# Fitting a helical minibinder to a DUF1653 protein

A methionine at the very start of the target chain marks this site, next to a short helix, exposed strands and a loop bearing an isoleucine. The target is a DUF1653 domain-containing protein from Schitoviridae, and the binder is an 86-residue helical miniprotein.

Target sequence: MTPDEIRAVLAPMYKGQIASFKTPDNLIDINFDGVNFNISIKDLIGRASGIDGTKSLKEAVRKVAQYYYPKHGQLYQHINGNIYTIMAIANEHSTRPEYPPTVVYRGENDLVWCKPLENFLRKMKRIK

Starting binder: SKEEEKERLEELFYELQQNILGLKIQKRMYKEWMAELKEKIKAGEYAPEHRKLLKQAQRLYRFYEENLKEAKREREEVRRKLEALQ

All structures here are modeled, so every effect on binding is a prediction, not a measurement. Each variant is built on and compared with the reference, the best design up to that point. The starting binder is the first reference.

## 1. What does Q26D+Y30H do?

The pair is predicted to be very harmful. In the reference, binder Q26 rests against target V9, while binder Y30 lies on target S20 and hydrogen-bonds to it. The variant has no reliable placement on the target. A charge beside valine and a shorter ring facing serine could each be costly, but their effects cannot be separated.

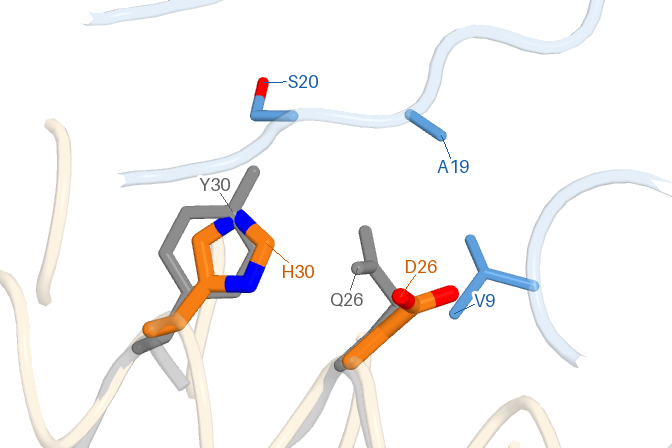
Q26D+Y30H is overlaid on the earlier pose near target V9, A19 and S20, with old side chains gray, new ones orange and target residues blue. In every panel, a dashed line is a polar contact in that particular model; the text goes by what most predictions agree on, which may be fewer bonds.

## 2. How does R28L+Y46V fare?

This variant is less likely to bind, by the model. Binder R28 gives up its salt bridge to target E5, and the loop residue at binder position 46 leaves target I45. The binder adopts a different pose, with L28 just grazing target Y99. Either loss might have unseated it.

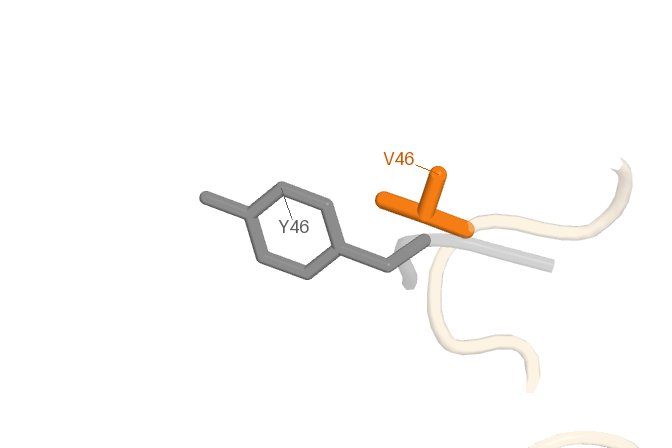
Y46V is shown with the old binder laid onto the new pose and no target residue close enough to draw.

## 3. What happens with R28E?

The swap is predicted to be strongly harmful. Glutamate replaces the binder's salt bridge to target E5 with like charges, and it finds no lasting partner. Binder Q26 picks up target A19, evidently too little to compensate. This suggests that a positive charge suits this spot.

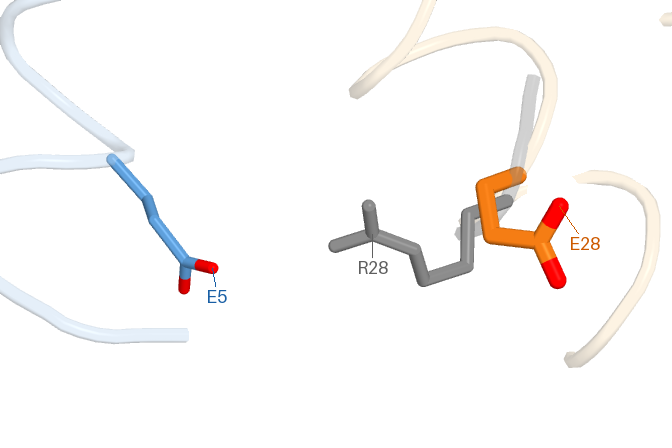
R28E is shown with target E5.

## 4. What is the effect of M29V?

Binding becomes far less likely, by the model. Binder M29, on the first helix, reaches across target M1, S20, F21 and K22; with valine, the complex cannot be placed with confidence. A short, branched side chain probably cannot cover the same surface, and valine is also less suited to a helix.

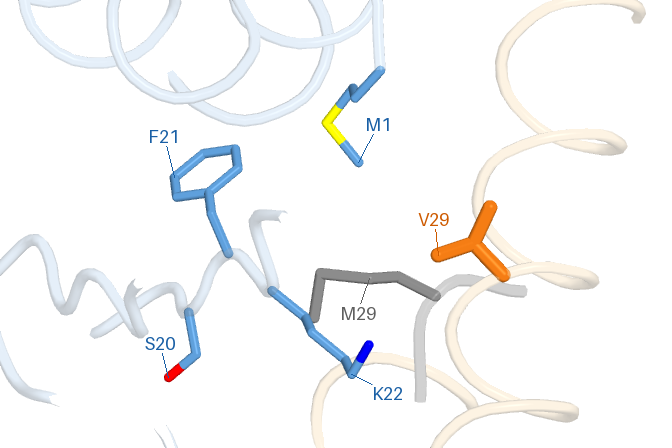
M29V is shown among target M1, S20, F21 and K22.

## 5. How does Q26R+L53V compare?

These swaps are predicted to be very harmful. The reference has binder Q26 against target V9, and L53, on the second helix, against target L27 and I45. The variant yields no trustworthy pose. Arginine may crowd the first patch, or valine may fall short of the second.

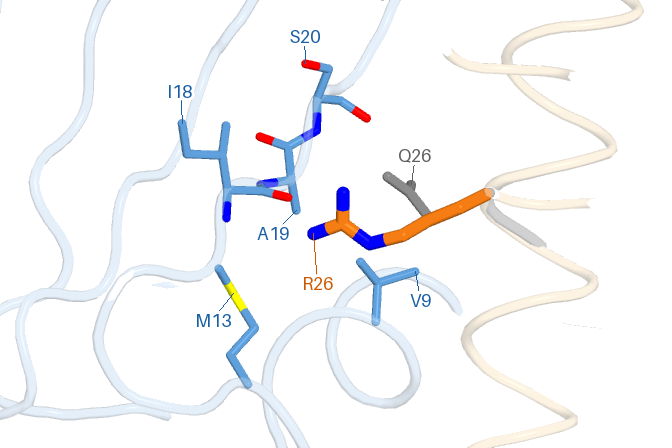
Q26R is overlaid on the earlier pose near target V9, M13, I18, A19 and S20.

## 6. What does I25D change?

It is predicted to be harmless, with no clear gain, so the reference stays. Binder I25 nestles among target M1, E5 and V9, whereas D25 only brushes target Y99 in a different pose. The contacts do not explain the even result, and it does not show that aspartate fits the original site.

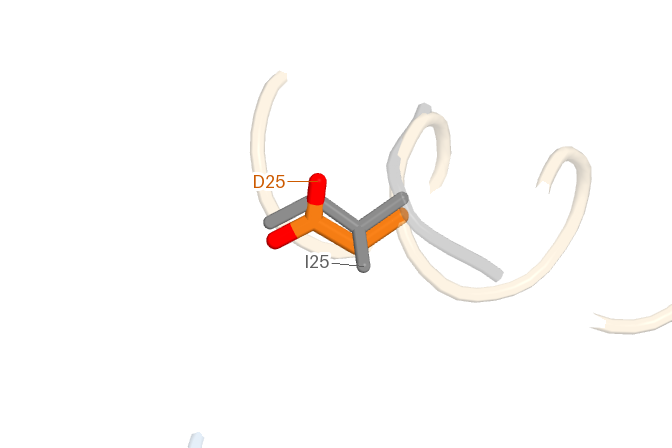
I25D is shown with the old binder laid onto the new pose and no target residue within drawing range.

## 7. What comes of L53F?

The swap is predicted to be helpful, and this variant becomes the reference. Binder position 53 moves from target L27 and I45 to L44 and I45, a greasy loop that plausibly suits a broad ring.

Elsewhere, binder Q18 and N19 reach target P12, and N19 also meets target Y14. Binder L21, M29 and E36 lose their respective contacts with target A8, S20 and K22. The gain may therefore reflect this wider rearrangement as well as the ring itself.

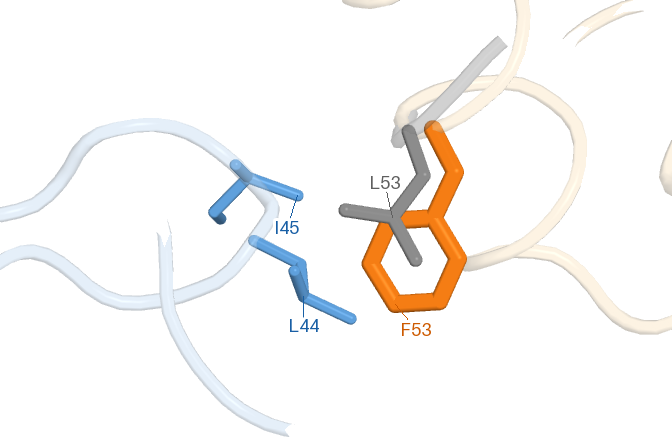
L53F is shown by target L44 and I45, with the old binder laid onto the new pose.

## 8. What does Y64P do?

The variant is much less likely to bind, by the model. Binder Y64 reaches from the second helix to hydrogen-bond with the backbone of target I18 and S20, and it leans on S20. Proline keeps none of this and may also kink the helix.

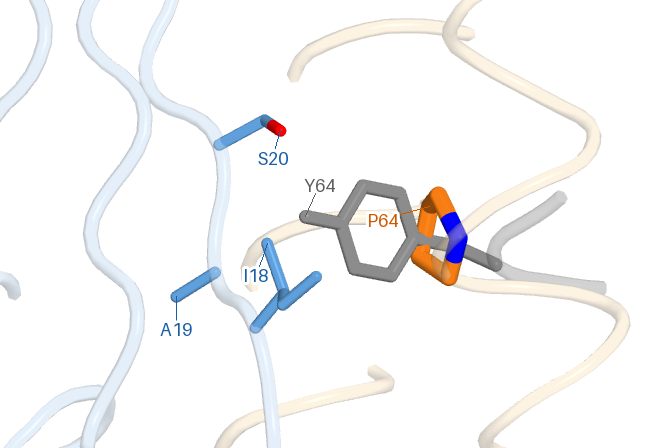
Y64P is shown near target I18, A19 and S20.

## 9. How does M29P+E32D turn out?

The combination is predicted to be severely harmful, and no dependable pose emerges. In this reference, binder M29 touches target M1, F21 and K22, while binder E32 has no persistent partner. Proline is the likelier cause, since it removes a long side chain and disrupts helical hydrogen bonding, but neither swap is tested alone.

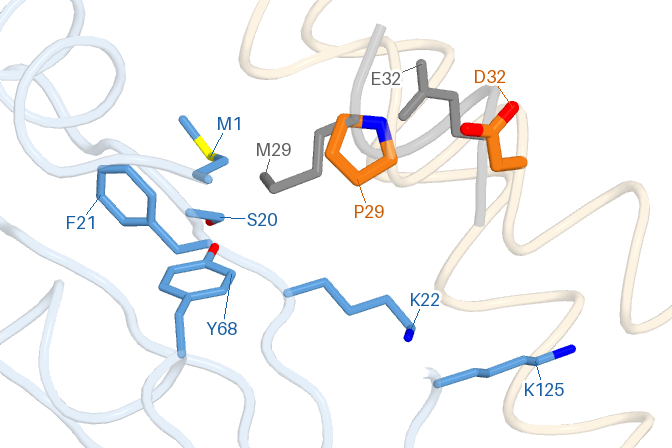
M29P+E32D is shown near target M1, S20, F21, K22 and K125.

## 10. What follows from Y30M?

By the model, this variant is far less likely to bind. Binder Y30 hydrogen-bonds to both the side chain and backbone of target S20, and lies against S20 and K22. Methionine retains only a nonpolar touch on S20. In this pose, the strand seems to reward tyrosine's hydroxyl and ring.

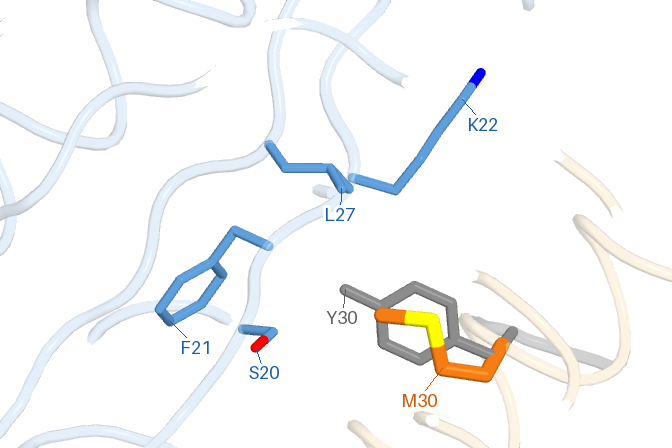
Y30M is shown beside target S20, F21, K22 and L27.

## 11. What is the effect of M29H+N67Q?

Together they are predicted to be harmful. Binder H29 still meets target M1 and K22 and adds a hydrogen bond to the K22 backbone, but it loses target F21. Binder position 67 stays clear of the target before and after. That points to histidine, although an indirect effect of N67Q remains possible.

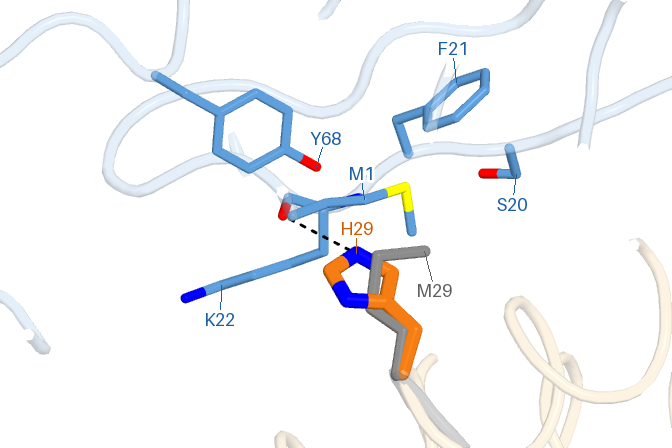
M29H is shown with target M1, S20, F21, K22 and Y68.

## 12. How does E36Y fare?

It is predicted to be very harmful. Binder E36 has no stable contact in this reference, while tyrosine reaches target K22 and L44. The pose shifts: binder L21, W33 and L37 gain contacts with target A8, L44 and I45, respectively, as binder Q18 and N19 let go of the region around target P12. The contacts alone do not explain so large a drop.

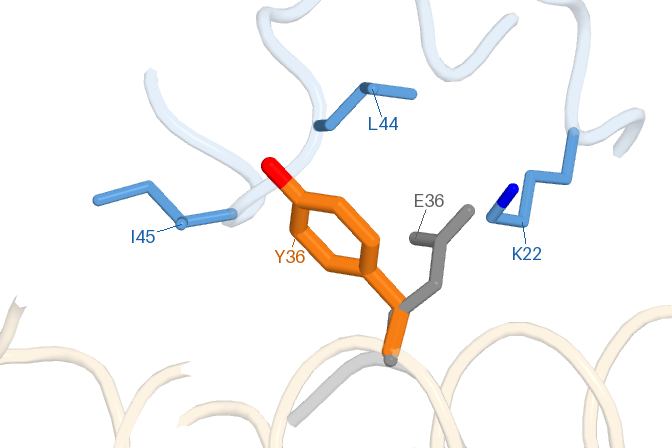
E36Y is shown near target K22, L44 and I45, with the old binder laid onto the new pose.

## 13. What happens with G22A+Y46H?

This variant is more likely to bind, by the model, and takes over as the reference, with L53F retained. Binder A22 lightly contacts target P12 as well as the A8 and V9 that glycine skims. Binder H46 settles against target I45, which Y46 does not hold in the outgoing reference.

The pose shifts, restoring binder L21 on target A8, binder M29 on target S20, and binder E36's salt bridge to target K22. The contacts of binder Q18 and N19 disappear. Alanine may steady the helix and histidine may fit the loop better, but the credit belongs to the pair.

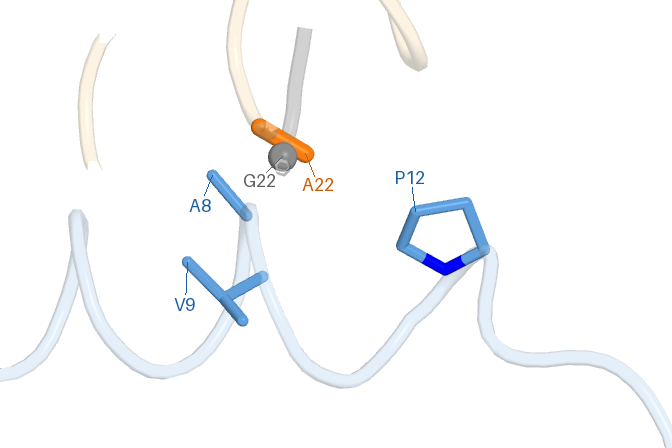
G22A is shown facing target A8, V9 and P12.

## 14. What does M29H do alone?

The swap is predicted to be strongly harmful. Of target M1, S20, F21 and K22, histidine keeps only M1. Binder Y30 gains hydrogen bonds to target S20, but binder L21, E32 and H46 lose target A8, K125 and I45, respectively. A rigid, polar ring appears to be a poor substitute for flexible methionine.

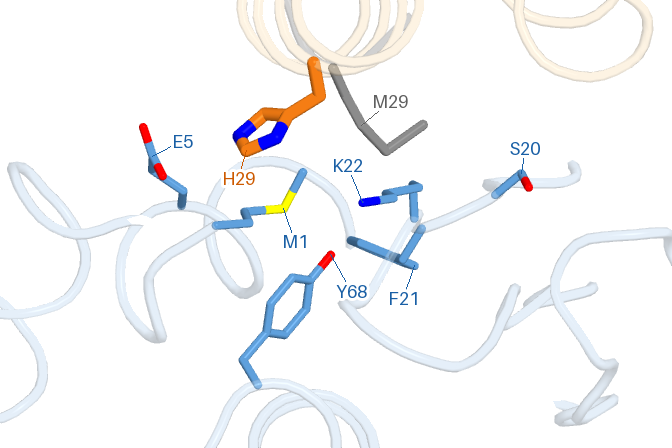
M29H is shown near target M1, E5, S20, F21 and K22.

## 15. What comes of L21F?

Binding is far less likely, by the model. Binder position 21 contacts target A8 with either side chain, but binder Q26 loses its hydrogen bond to the backbone of target S20. The bulkier ring may nudge the first helix out of its best fit.

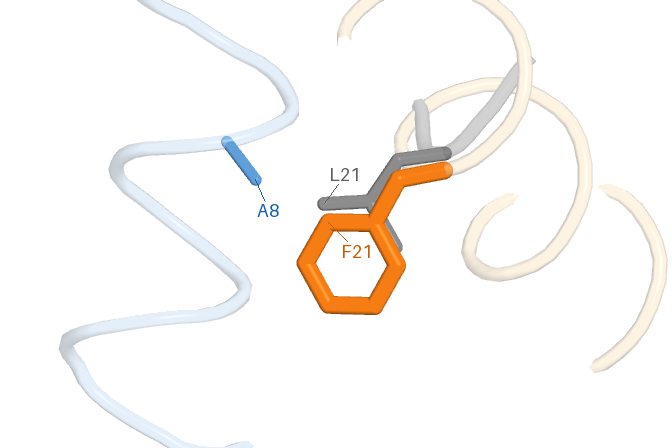
L21F is shown against target A8.

## 16. How does A22L+R28W compare?

The pair is predicted to be very harmful, leaving the binder's position uncertain. Leucine adds bulk where binder A22 skims target A8, V9 and P12. Tryptophan removes the charge that pairs binder R28 with target E5. Crowding, the lost salt bridge or both could be responsible.

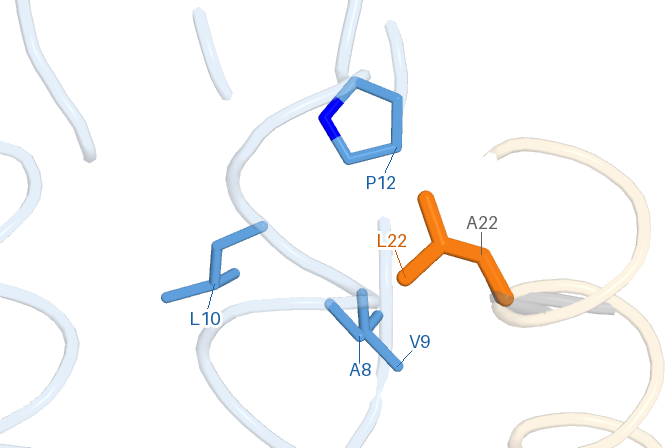
A22L is overlaid on the earlier pose near target A8, V9, L10 and P12.

## 17. What is the effect of M29H+F53L?

This variant is much less likely to bind, by the model. Binder H29 contacts target M1, F21 and K22 and hydrogen-bonds to the backbone of S20 and K22. Binder position 53 keeps target I45 but loses L27 and G46.

Binder Y30 gains target S20, while binder Q26 loses its bond there and binder E49 leaves target I45. M29H alone is already very costly in this reference, so it probably drives the decline despite its new hydrogen bonds.

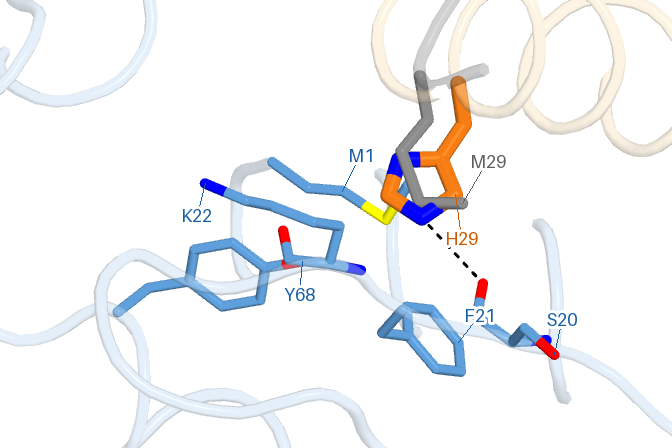
M29H is shown among target M1, S20, F21, K22 and Y68.

## 18. What does Q17E+F53L change?

These swaps are predicted to be harmless but bring no clear benefit, so the reference stands. Binder position 17 makes no lasting target contact either way. Binder L53 holds target L27 and I45, giving up only G46. Leucine thus seems adequate in this setting, unless Q17E masks a cost.

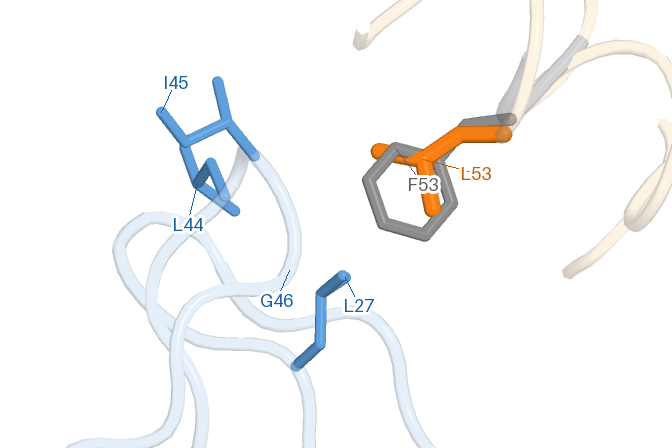
F53L is shown beside target L27, L44, I45 and G46.

## What does this target want from a binder?

The best design is variant 13, carrying G22A+Y46H+L53F. It has a confidently modeled interface and is predicted to be far more likely to bind than the starting binder.

Final binder: SKEEEKERLEELFYELQQNILALKIQKRMYKEWMAELKEKIKAGEHAPEHRKFLKQAQRLYRFYEENLKEAKREREEVRRKLEALQ

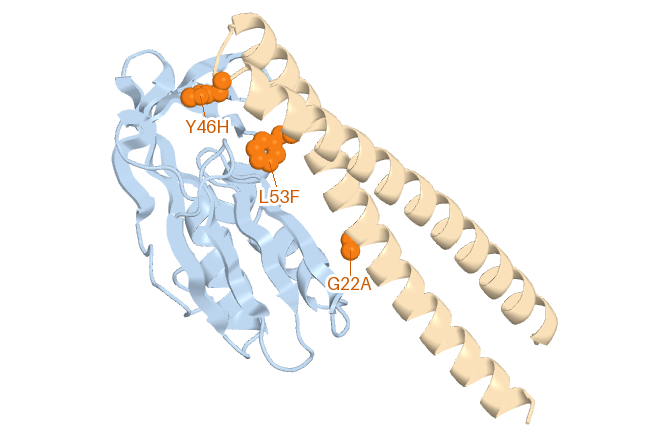
The final complex shows the target in pale blue and the binder in pale orange, with side chains that differ from the start as orange spheres.

The predictions favor a long, flexible, nonpolar side chain at binder position 29, spanning target M1, S20, F21 and K22; every variant that replaces this methionine fares worse. Along the target's helix, they favor binder leucine at 21 and arginine at 28, opposite target E5. Binder A22 and I25 line this face too, though alanine's benefit is never isolated and a variant lacking I25 holds level in another pose.

Around target L27 and I45, the preferred design offers rings: binder W33, H46 and F53, with leucine a plausible alternative at 53. Binder E32 and E36 supply negative charges for target K125 and K22, and binder Q26 hydrogen-bonds to the backbone of target S20. Binder Y30 and Y64 are absent from the final contacts but look worth keeping, since the swaps tried there are costly in earlier poses.

The predictions argue against proline in the binder's helices, a negative charge at 28, valine or histidine at 29, phenylalanine at 21 and tyrosine at 36. They favor contacts that preserve the fit of the whole interface over extra bulk or an extra hydrogen bond at one spot.